# Fitting a nanobody to the helices of a ribonuclease P protein

How does a binder grip a surface where charged, polar and greasy side chains sit side by side? A helical patch on the ribonuclease P protein component from Candidatus Nealsonbacteria poses this problem: covering its hydrocarbon also risks stripping water from groups that need a partner. Every structure and outcome here is computed, and none has been confirmed by experiment.

Target: MLPKINRLKKKKDFEHVLKQGRGLKDGFLSLKFAQNGRDSTRFGFVVGRKVSSKAVIRNKIKRRLRELARVRLGEIKKGFDVVVVAGKGAGVENKEATATIFNHLIIKLLN

Starting nanobody: DVQLQASGGGSVQAGGSLRLSCVASQNNISNWVFGWYRQVPGSQRERVALIDIGLTSYAGSVEGRFTISRDNAKNSIYLQMNNLKPEDSAVYYCRAMHVNDYWGQGTQVTVSS

Co-folded model of the target and the binder:
């Protein structure tokens, strides 16, 4: 489970990162990120309805992405708000591809 | 499961060079992220270098002296270490990052002044 201090919660903070942040994209994942002025990095996850119309499926994909971020948290640069956006292709059957693509993107934020 | 075999460590005088190798037990891992890490007794492992498809990154302390590379045909990752310093002495580990993380057993590098 991602620690509470590392969770991006407020809608306005999501919108700020998505609108004003830097973007990286690889396959069906995107990272948007911006400096936040804090001592910790916070993560938010967005799974679009194009991935699945079923909320249960979208929530399963969000949990998968949260776990990928959690296990690398100690290696990630501090002081950023990061939004991970999953698009078409991020289905539950693509666990290995999701991990591969996430790792390719996140290495740009590692210490 | 992927097994990683690290080798190429040894003793060298300051200013010398070593080339570390890490061989993976499986093919078709060319799109995985690989790295070299090092550890001195009593400290946490520190990142030395990372490589993915077409991108490399280095710790500041080794930049300009160390080069990570890969040979997909040999399922191998290399670390060329030039201008070695006593503070580079450590056990060096290779790492593969996928759904799970895989670690090699390590190879000792000792740099004498």
């Amino acid at each position: 489970m991602l620690p509470k201090i590392n969770r991006l919660k407020k809608k306005k903070d999501f919108e700020h990162v998505l609108k004003q942040g830097r973007g990286l994209k690889d396959g069906f994942l995107s990272l948007k990120f911006a400096q936040n002025g804090r001592d910790s990095t916070r993560f938010g996850f967005v799974v679009g309805r194009k991935v699945s119309s079923k909320a249960v499926i979208r929530n399963k994909i969000k949990r998968r992405l949260r776990e990928l971020a959690r296990v690398r948290l100690g290696e990630i640069k501090k002081g950023f708000d990061v939004v991970v956006v999953a698009g078409k292709g991020a289905g539950v059957e693509n666990k290995e591809a999701t991990a591969t693509i996430f790792n390719h993107l996140i290495i740009k934020l590692l210490n | 499961d992927v097994q990683l075999q690290a080798s190429g460590g040894g003793s060298v005088q300051a200013g010398g060079s070593l080339r570390l190798s890490c061989v993976a037990s499986q093919n078709n891992i060319s799109n995985w992220v690989f790295g070299w890490y090092r550890q001195v007794p009593g400290s946490q492992r520190e990142r030395v270098a990372l490589i993915d498809i077409g991108l490399t990154s280095y710790a500041g302390s080794v930049e300009g002296r160390f080069t990570i590379s890969r040979d997909n045909a040999k399922n191998s990752i290399y670390l060329q270490m030039n201008n070695l310093k006593p503070e580079d002495s450590a056990v060096y580990y290779c790492r593969a990052m996928h759904v799970n993380d895989y670690w090699g057993q390590g190879t000792q590098v000792t740099v004498s002044s």

Numbering runs sequentially along each chain, without an antibody scheme. All changes are in the nanobody, whose binding loops are CDR1, CDR2 and CDR3, and each design builds on the best design so far.

## CDR3 and its neighbouring loops

Which way does predicted binding move with p.Leu55Ile/p.Asp101Glu?

Result: Downward. Originally, Leu55 in CDR2 rests against target Lys108, and Asp101 in CDR3 forms a salt bridge with target Arg72. The replacements alter branching and reach, but the design has no reliable docking arrangement, so neither can be singled out.

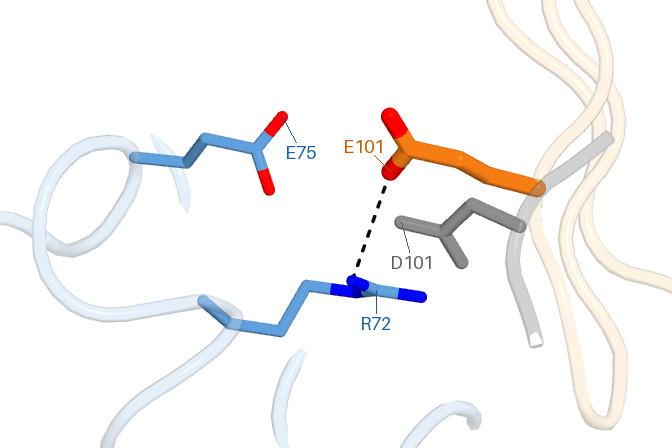
Close-up of p.Asp101Glu, with the old side chain gray, the new one orange, and target Arg72 and Glu75 blue. Here and below, any dashes link polar atoms that lie close in one sampled model; the text goes by what most predictions agree on, which may be fewer bonds.

How does p.Asp101Gly stack up against the best design so far?

Result: Far behind in predicted binding. Glycine removes the carboxylate that pairs with target Arg72, and the complex can no longer be placed with confidence. The lost charge, a looser loop, or both may be responsible.

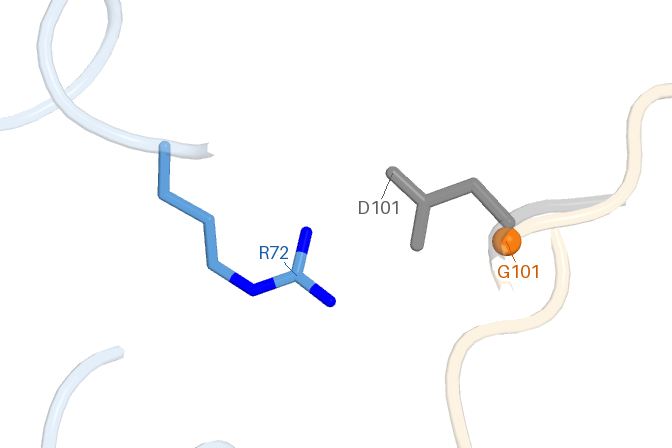
The p.Asp101Gly design laid onto the earlier pose, with target Arg72.

Is p.Ile29Leu/p.Phe34Leu expected to hurt binding?

Result: No, it is essentially neutral. Neither CDR1 position holds a consistent target contact before or after, which fits the outcome. The changes are not kept.

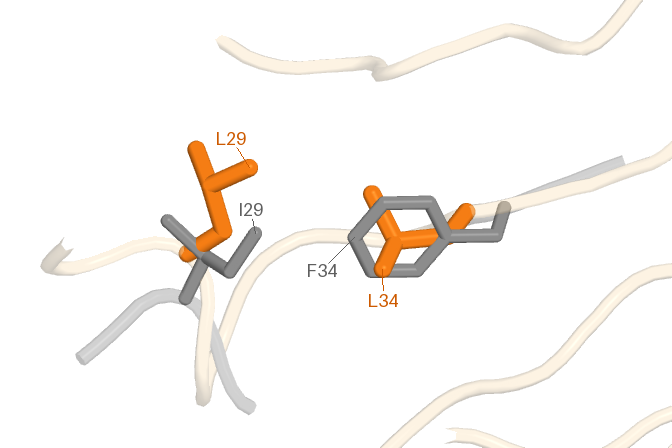
Close-up of p.Ile29Leu/p.Phe34Leu, with no target residue near enough to draw.

Where does p.Val99Ile land in predicted binding?

Result: On par with the starting design, which stays. Both side chains lie against target Lys95, Glu96 and Ala99, so the extra carbon in CDR3 finds no new partner.

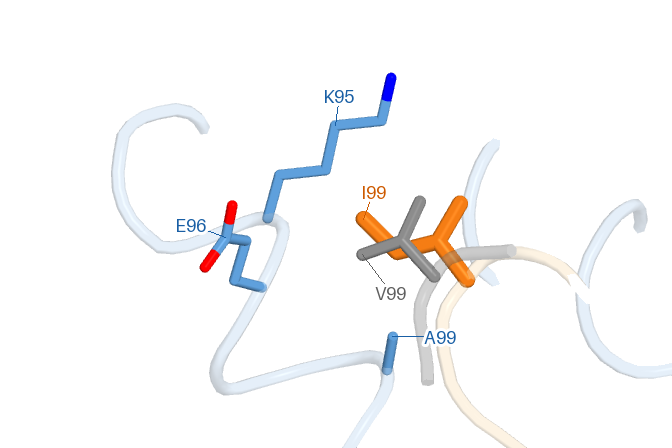
Close-up of p.Val99Ile with target Lys95, Glu96 and Ala99.

## CDR2 and the surrounding charge pairs

In which direction does p.Asp52Phe/p.Ser57Asn take predicted binding?

Result: Sharply upward, and both CDR2 changes are carried forward. Asp52 touches only Ile107 on the target, whereas Phe52 covers Thr100, His104 and Ile107. A ring plausibly suits these successive helical turns better than a carboxylate, which is costly to bury. Where Ser57 has no lasting partner, Asn57 meets target Leu110 and hydrogen-bonds to Asn111.

The binder's framework Arg47 also leaves the backbone of target Asn111 to form a salt bridge with Glu75. With so much moving together, the credit belongs to the pair.

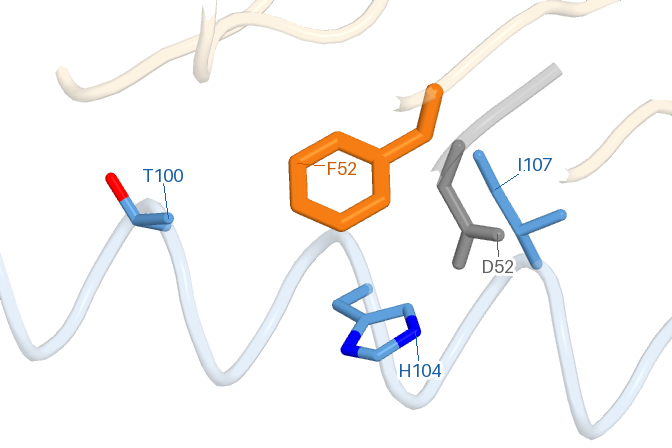
Close-up of p.Asp52Phe with target Thr100, His104 and Ile107.

How does p.Gly54Asp/p.Asp101Gly compare with the best design so far?

Result: Behind it in modelled binding. Position 54 in CDR2 engages nothing consistently in either form. Gly101 gives up the salt bridge to target Arg72 and only grazes Val71, while binder Met97 also loses Arg72. A weaker CDR3 grip is a reasonable reading, though Asp54 may contribute.

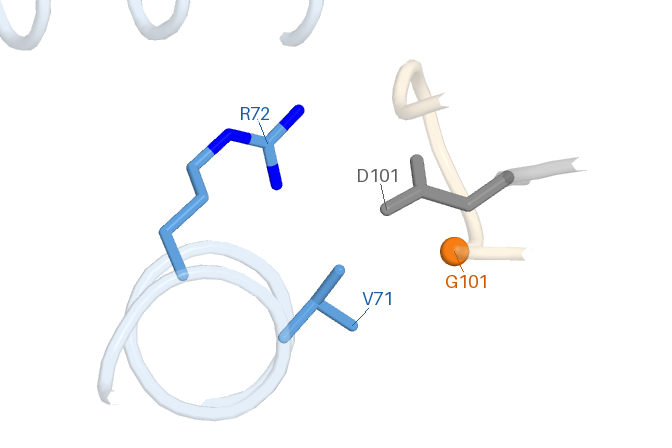
Close-up of p.Asp101Gly with target Val71 and Arg72.

Does p.Phe52Asn/p.Thr56Leu harm predicted binding?

Result: Yes, severely. The small, polar Asn52 keeps only His104 among the ring's target partners. Leu56 lacks the backbone hydrogen bond that Thr56 makes to target Asn111, and binder Arg47 loses its salt bridge to target Glu75. Losing a backbone bond suggests that CDR2 itself shifts.

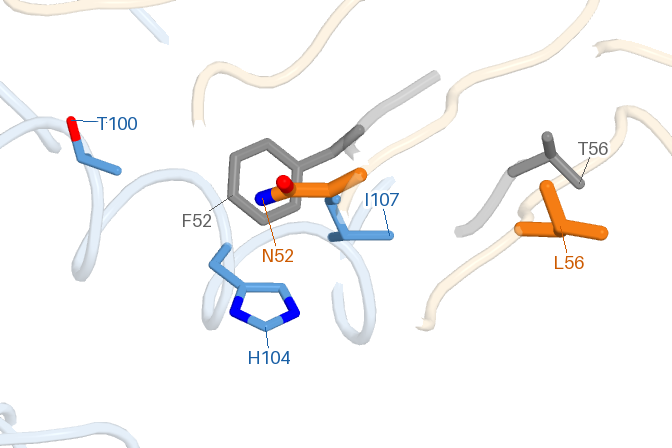
Close-up of p.Phe52Asn/p.Thr56Leu with target Thr100, His104 and Ile107.

Where does p.Leu55Met/p.Arg95Asp sit relative to the best design so far?

Result: Far below it in predicted binding, with no trustworthy pose. Beforehand, Leu55 leans on target Ile107, and Arg95 in CDR3 pairs with target Glu75 despite lying near the positive Arg72. Aspartate could ease that repulsion but would face Glu75 with a like charge. This is a likely cost, although the methionine is not tested separately.

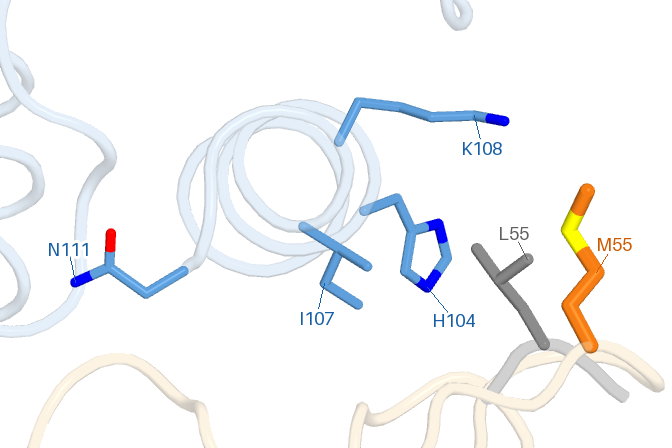
Close-up of p.Leu55Met with target His104, Ile107, Lys108 and Asn111.

## CDR1 and CDR2 along the C-terminal helix

Which way does computed binding go with p.Trp32Tyr?

Result: Downward. Neither ring at this CDR1 position steadily touches the target, so the contacts do not explain the loss.

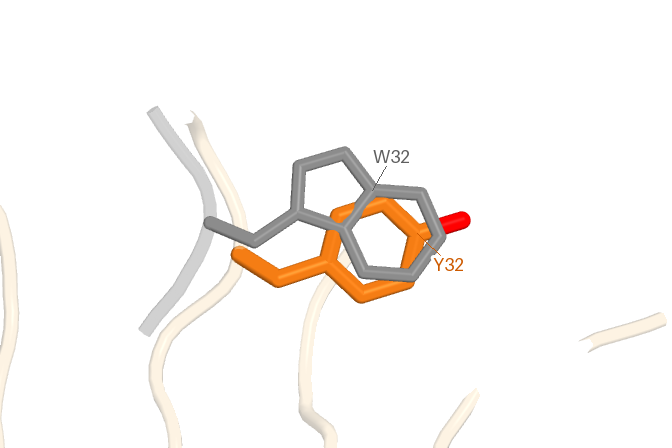
Close-up of p.Trp32Tyr, with no target residue near enough to draw.

How does p.Asn31Val/p.Phe52Trp measure up in predicted binding?

Result: It trails the best design so far. Val31 in CDR1 stays against target Thr100 and adds a backbone hydrogen bond to His104. Trp52 retains target His104 and Ile107 but loses Thr100, and binder Arg47 again leaves target Glu75. The larger ring may seat the nanobody differently, but valine's role is unresolved.

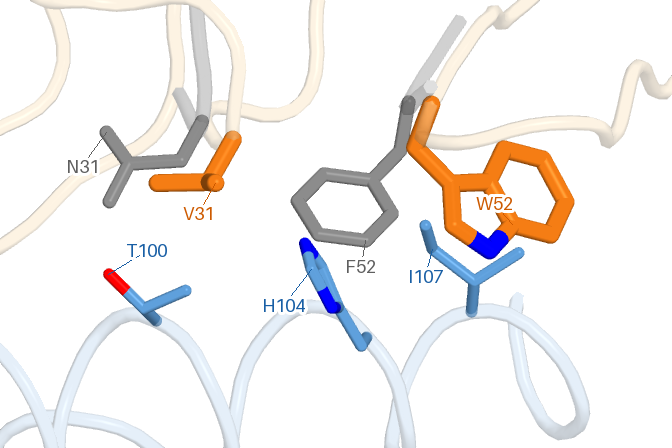
Close-up of p.Asn31Val/p.Phe52Trp with target Thr100, His104 and Ile107.

Is p.Phe52His predicted to cost any binding?

Result: Yes, binding suffers in the model. Histidine holds target His104 but lets go of Thr100 and Ile107. This lone change suggests that a flat ring is not enough, and that phenylalanine's size and nonpolar surface both suit the patch.

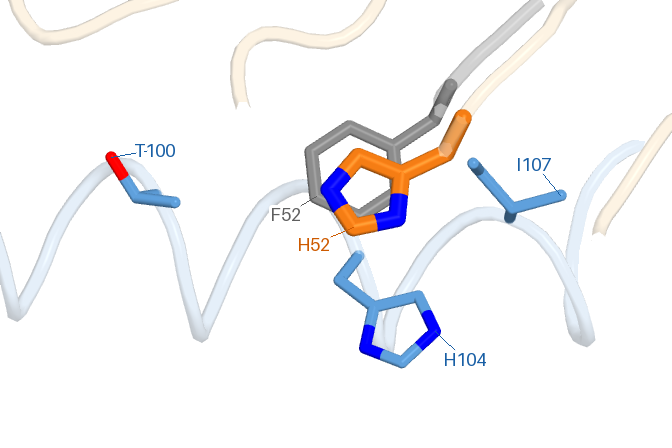
Close-up of p.Phe52His with target Thr100, His104 and Ile107.

Where does p.Asn57Gln land in modelled binding?

Result: Below the best design so far. Glutamine still touches target Leu110, but its hydrogen bond now goes to the backbone of Asn111. Binder Thr56 and His98 lose their backbone bonds to target Asn111 and Asn103, respectively. The longer amide seems to fit this polar network less well.

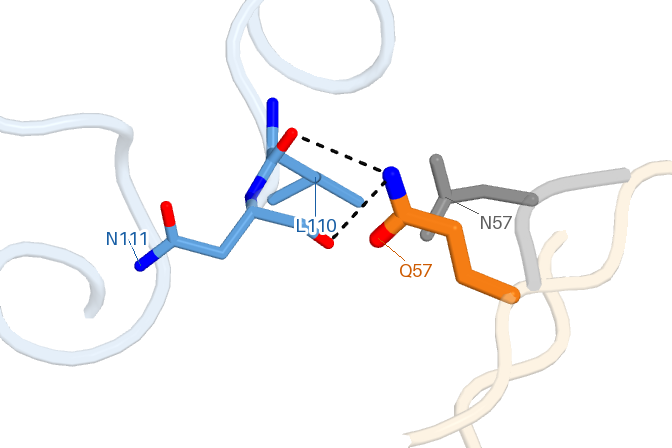
Close-up of p.Asn57Gln with target Leu110 and Asn111.

In which direction does predicted binding move with p.Val33Leu?

Result: Strongly upward, and Leu33 is carried forward. In CDR1, Val33 touches target Asn103 and Ile107, while leucine touches only Asn103. The gains appear elsewhere: binder Phe52 reaches target Asn103, and binder Arg47 settles against target Glu75. Binder Arg95 hydrogen-bonds to the backbone of target Val71 and no longer crowds Arg72.

Leucine probably adjusts how the whole nanobody sits, enough to outweigh some contacts lost by its His98.

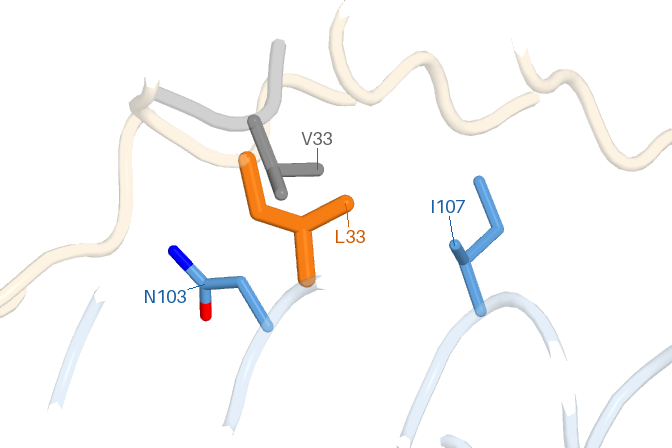
Close-up of p.Val33Leu with target Asn103 and Ile107.

## Around CDR3, between the helices

How does p.Asn31Gly/p.His98Gly stack up against the best design so far?

Result: Roughly level in predicted binding, and it is not kept. Gly31 trades asparagine's contacts with target Thr100 for backbone bonds to Thr100 and Asn103. Gly98 drops histidine's contacts with target Glu96, Ala99 and Thr100 but keeps the backbone bond to Arg72. Either these side chains add little or the changes offset each other.

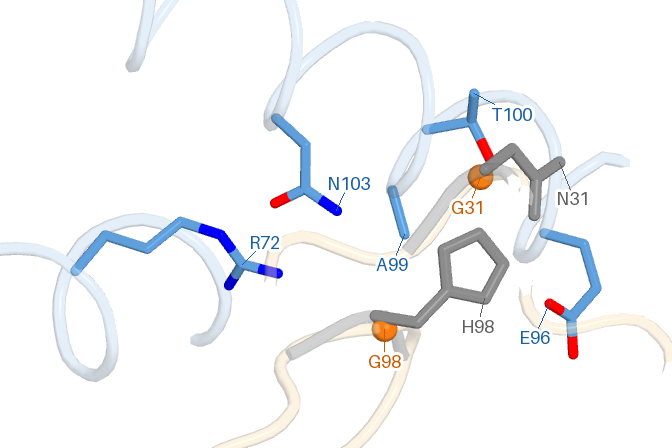
Close-up of p.Asn31Gly/p.His98Gly with target Arg72, Glu96, Thr100 and Asn103.

Does p.Val99Thr hurt computed binding?

Result: No, it makes little difference, and Val99 stays. Threonine has nearly valine's shape and rests on the same target residues, Lys95 and Glu96, whose charged surroundings apparently tolerate a hydroxyl.

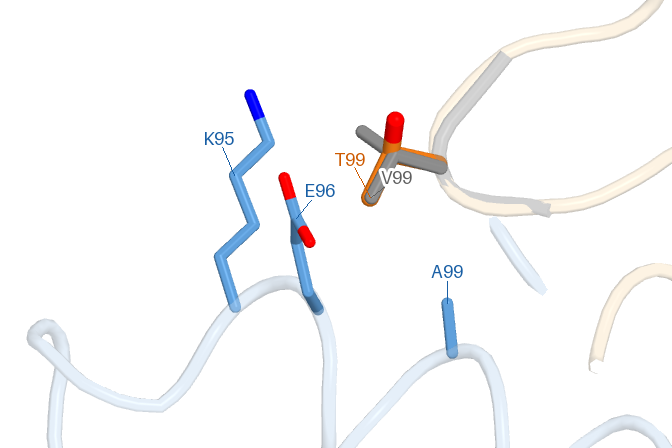
Close-up of p.Val99Thr with target Lys95, Glu96 and Ala99.

Where does p.Phe52Tyr/p.His98Arg come out in predicted binding?

Result: Far below the best design so far. Tyr52 gains a hydrogen bond to target Asp26 but loses Asn103 and Ile107. Arg98 gains a salt bridge to target Glu96 but loses the backbone bond to Arg72, and binder Asn31 parts from target Thr100. The new polar pairs seem unable to repay the disturbed fit.

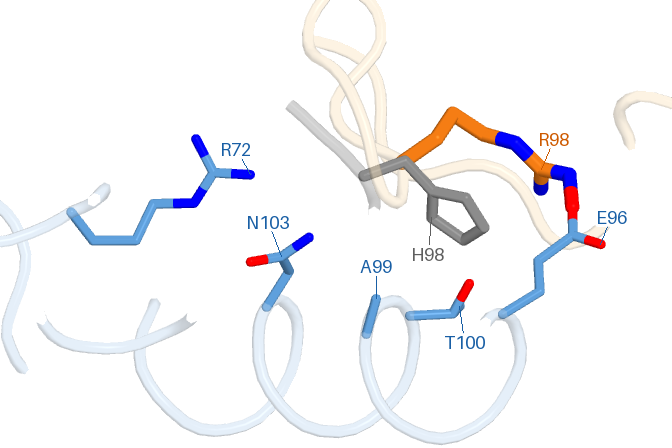
Close-up of p.His98Arg with target Arg72, Glu96, Thr100 and Asn103.

Which way does p.His98Trp/p.Asp101Leu move modelled binding?

Result: Downward. Trp98 reproduces histidine's contacts. Asp101 by now rests on target Val71 without its earlier salt bridge, and Leu101 only brushes that residue. Binder Arg95 and Asn31 lose hydrogen bonds to target Val71 and Thr100, respectively, so the cost may be indirect.

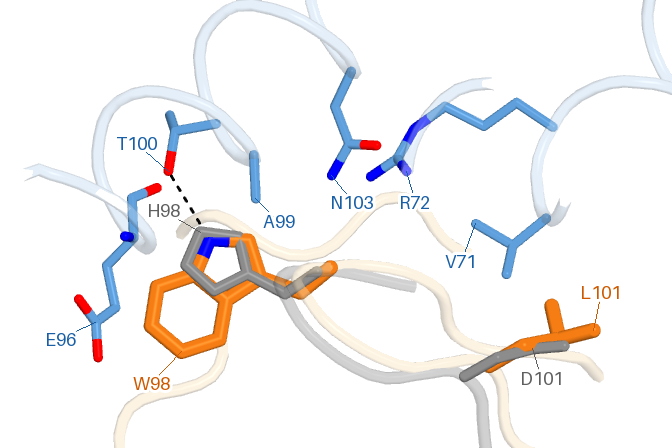
Close-up of p.His98Trp/p.Asp101Leu with target Val71, Arg72, Glu96 and Thr100.

How does p.Leu33Phe/p.Arg95Thr compare with the best design so far?

Result: Far behind in predicted binding, and its placement is uncertain. Threonine cannot replace arginine's salt bridge to target Glu75, and phenylalanine may be too bulky where leucine meets target Asn103. Either could account for the drop.

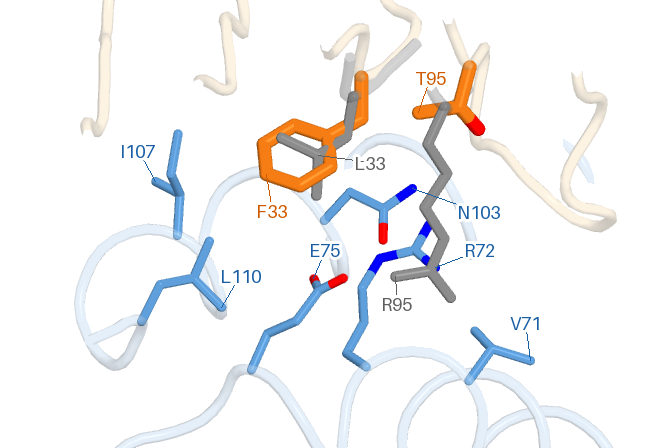
Close-up of p.Leu33Phe/p.Arg95Thr with target Val71, Glu75 and Asn103.

Is p.Leu33Ile/p.His98Ile expected to harm binding?

Result: Yes, greatly, and no dependable pose emerges. Both changes put a branch next to the backbone, one facing target Asn103 and the other near target Arg72 and Glu96. That could distort the loops, but without reliable contacts the cause stays open.

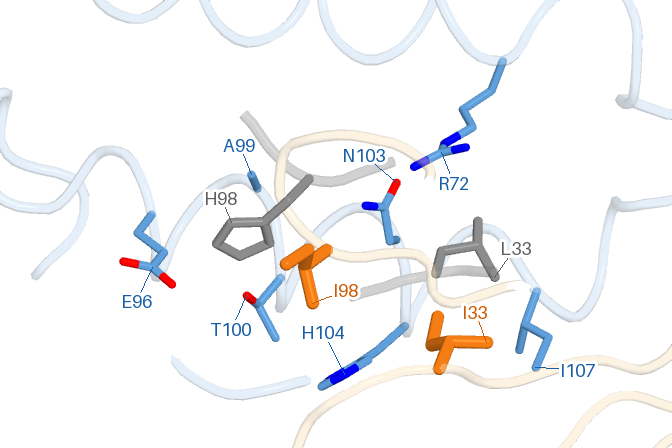
Close-up of p.Leu33Ile/p.His98Ile with target Arg72, Glu96 and Asn103.

## What this target wants from a binder

The best design overall carries p.Val33Leu/p.Asp52Phe/p.Ser57Asn. It has a confidently modelled interface and is predicted to bind far better than the start.

Final nanobody: DVQLQASGGGSVQAGGSLRLSCVASQNNISNWLFGWYRQVPGSQRERVALIFIGLTNYAGSVEGRFTISRDNAKNSIYLQMNNLKPEDSAVYYCRAMHVNDYWGQGTQVTVSS

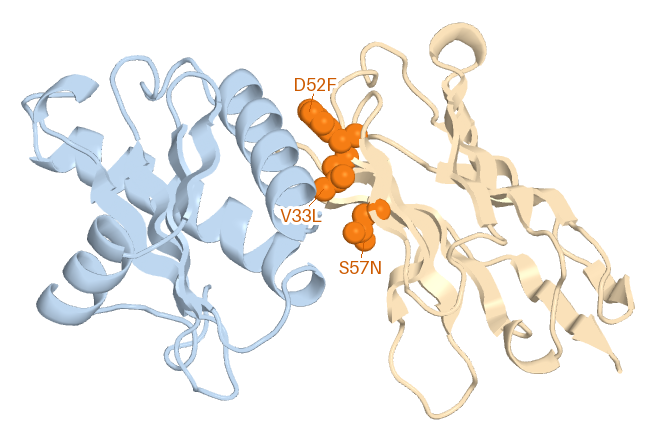
The final complex, with the target pale blue, the binder pale orange and the changed side chains as orange spheres.

Along the target's C-terminal helix, the predictions favor phenylalanine at binder position 52, spanning target Thr100, Asn103, His104 and Ile107, with leucine at binder position 33 beside it. At the helix's end, they favor the short amide of binder Asn57 against target Leu110 and Asn111.

On the other helix, they favor positive charge from binder Arg47 and Arg95 around target Glu75, supported by a hydrogen bond from framework Tyr37. Binder Trp32 and Asp101 are best retained, while position 99 accepts valine, isoleucine or threonine.

The predictions argue against histidine at 52, glutamine at 57 and glycine at 101. With less certainty, because the changes come in pairs, they also discourage other polar or larger residues at 52, phenylalanine or isoleucine at 33, and removing the positive charge at 95.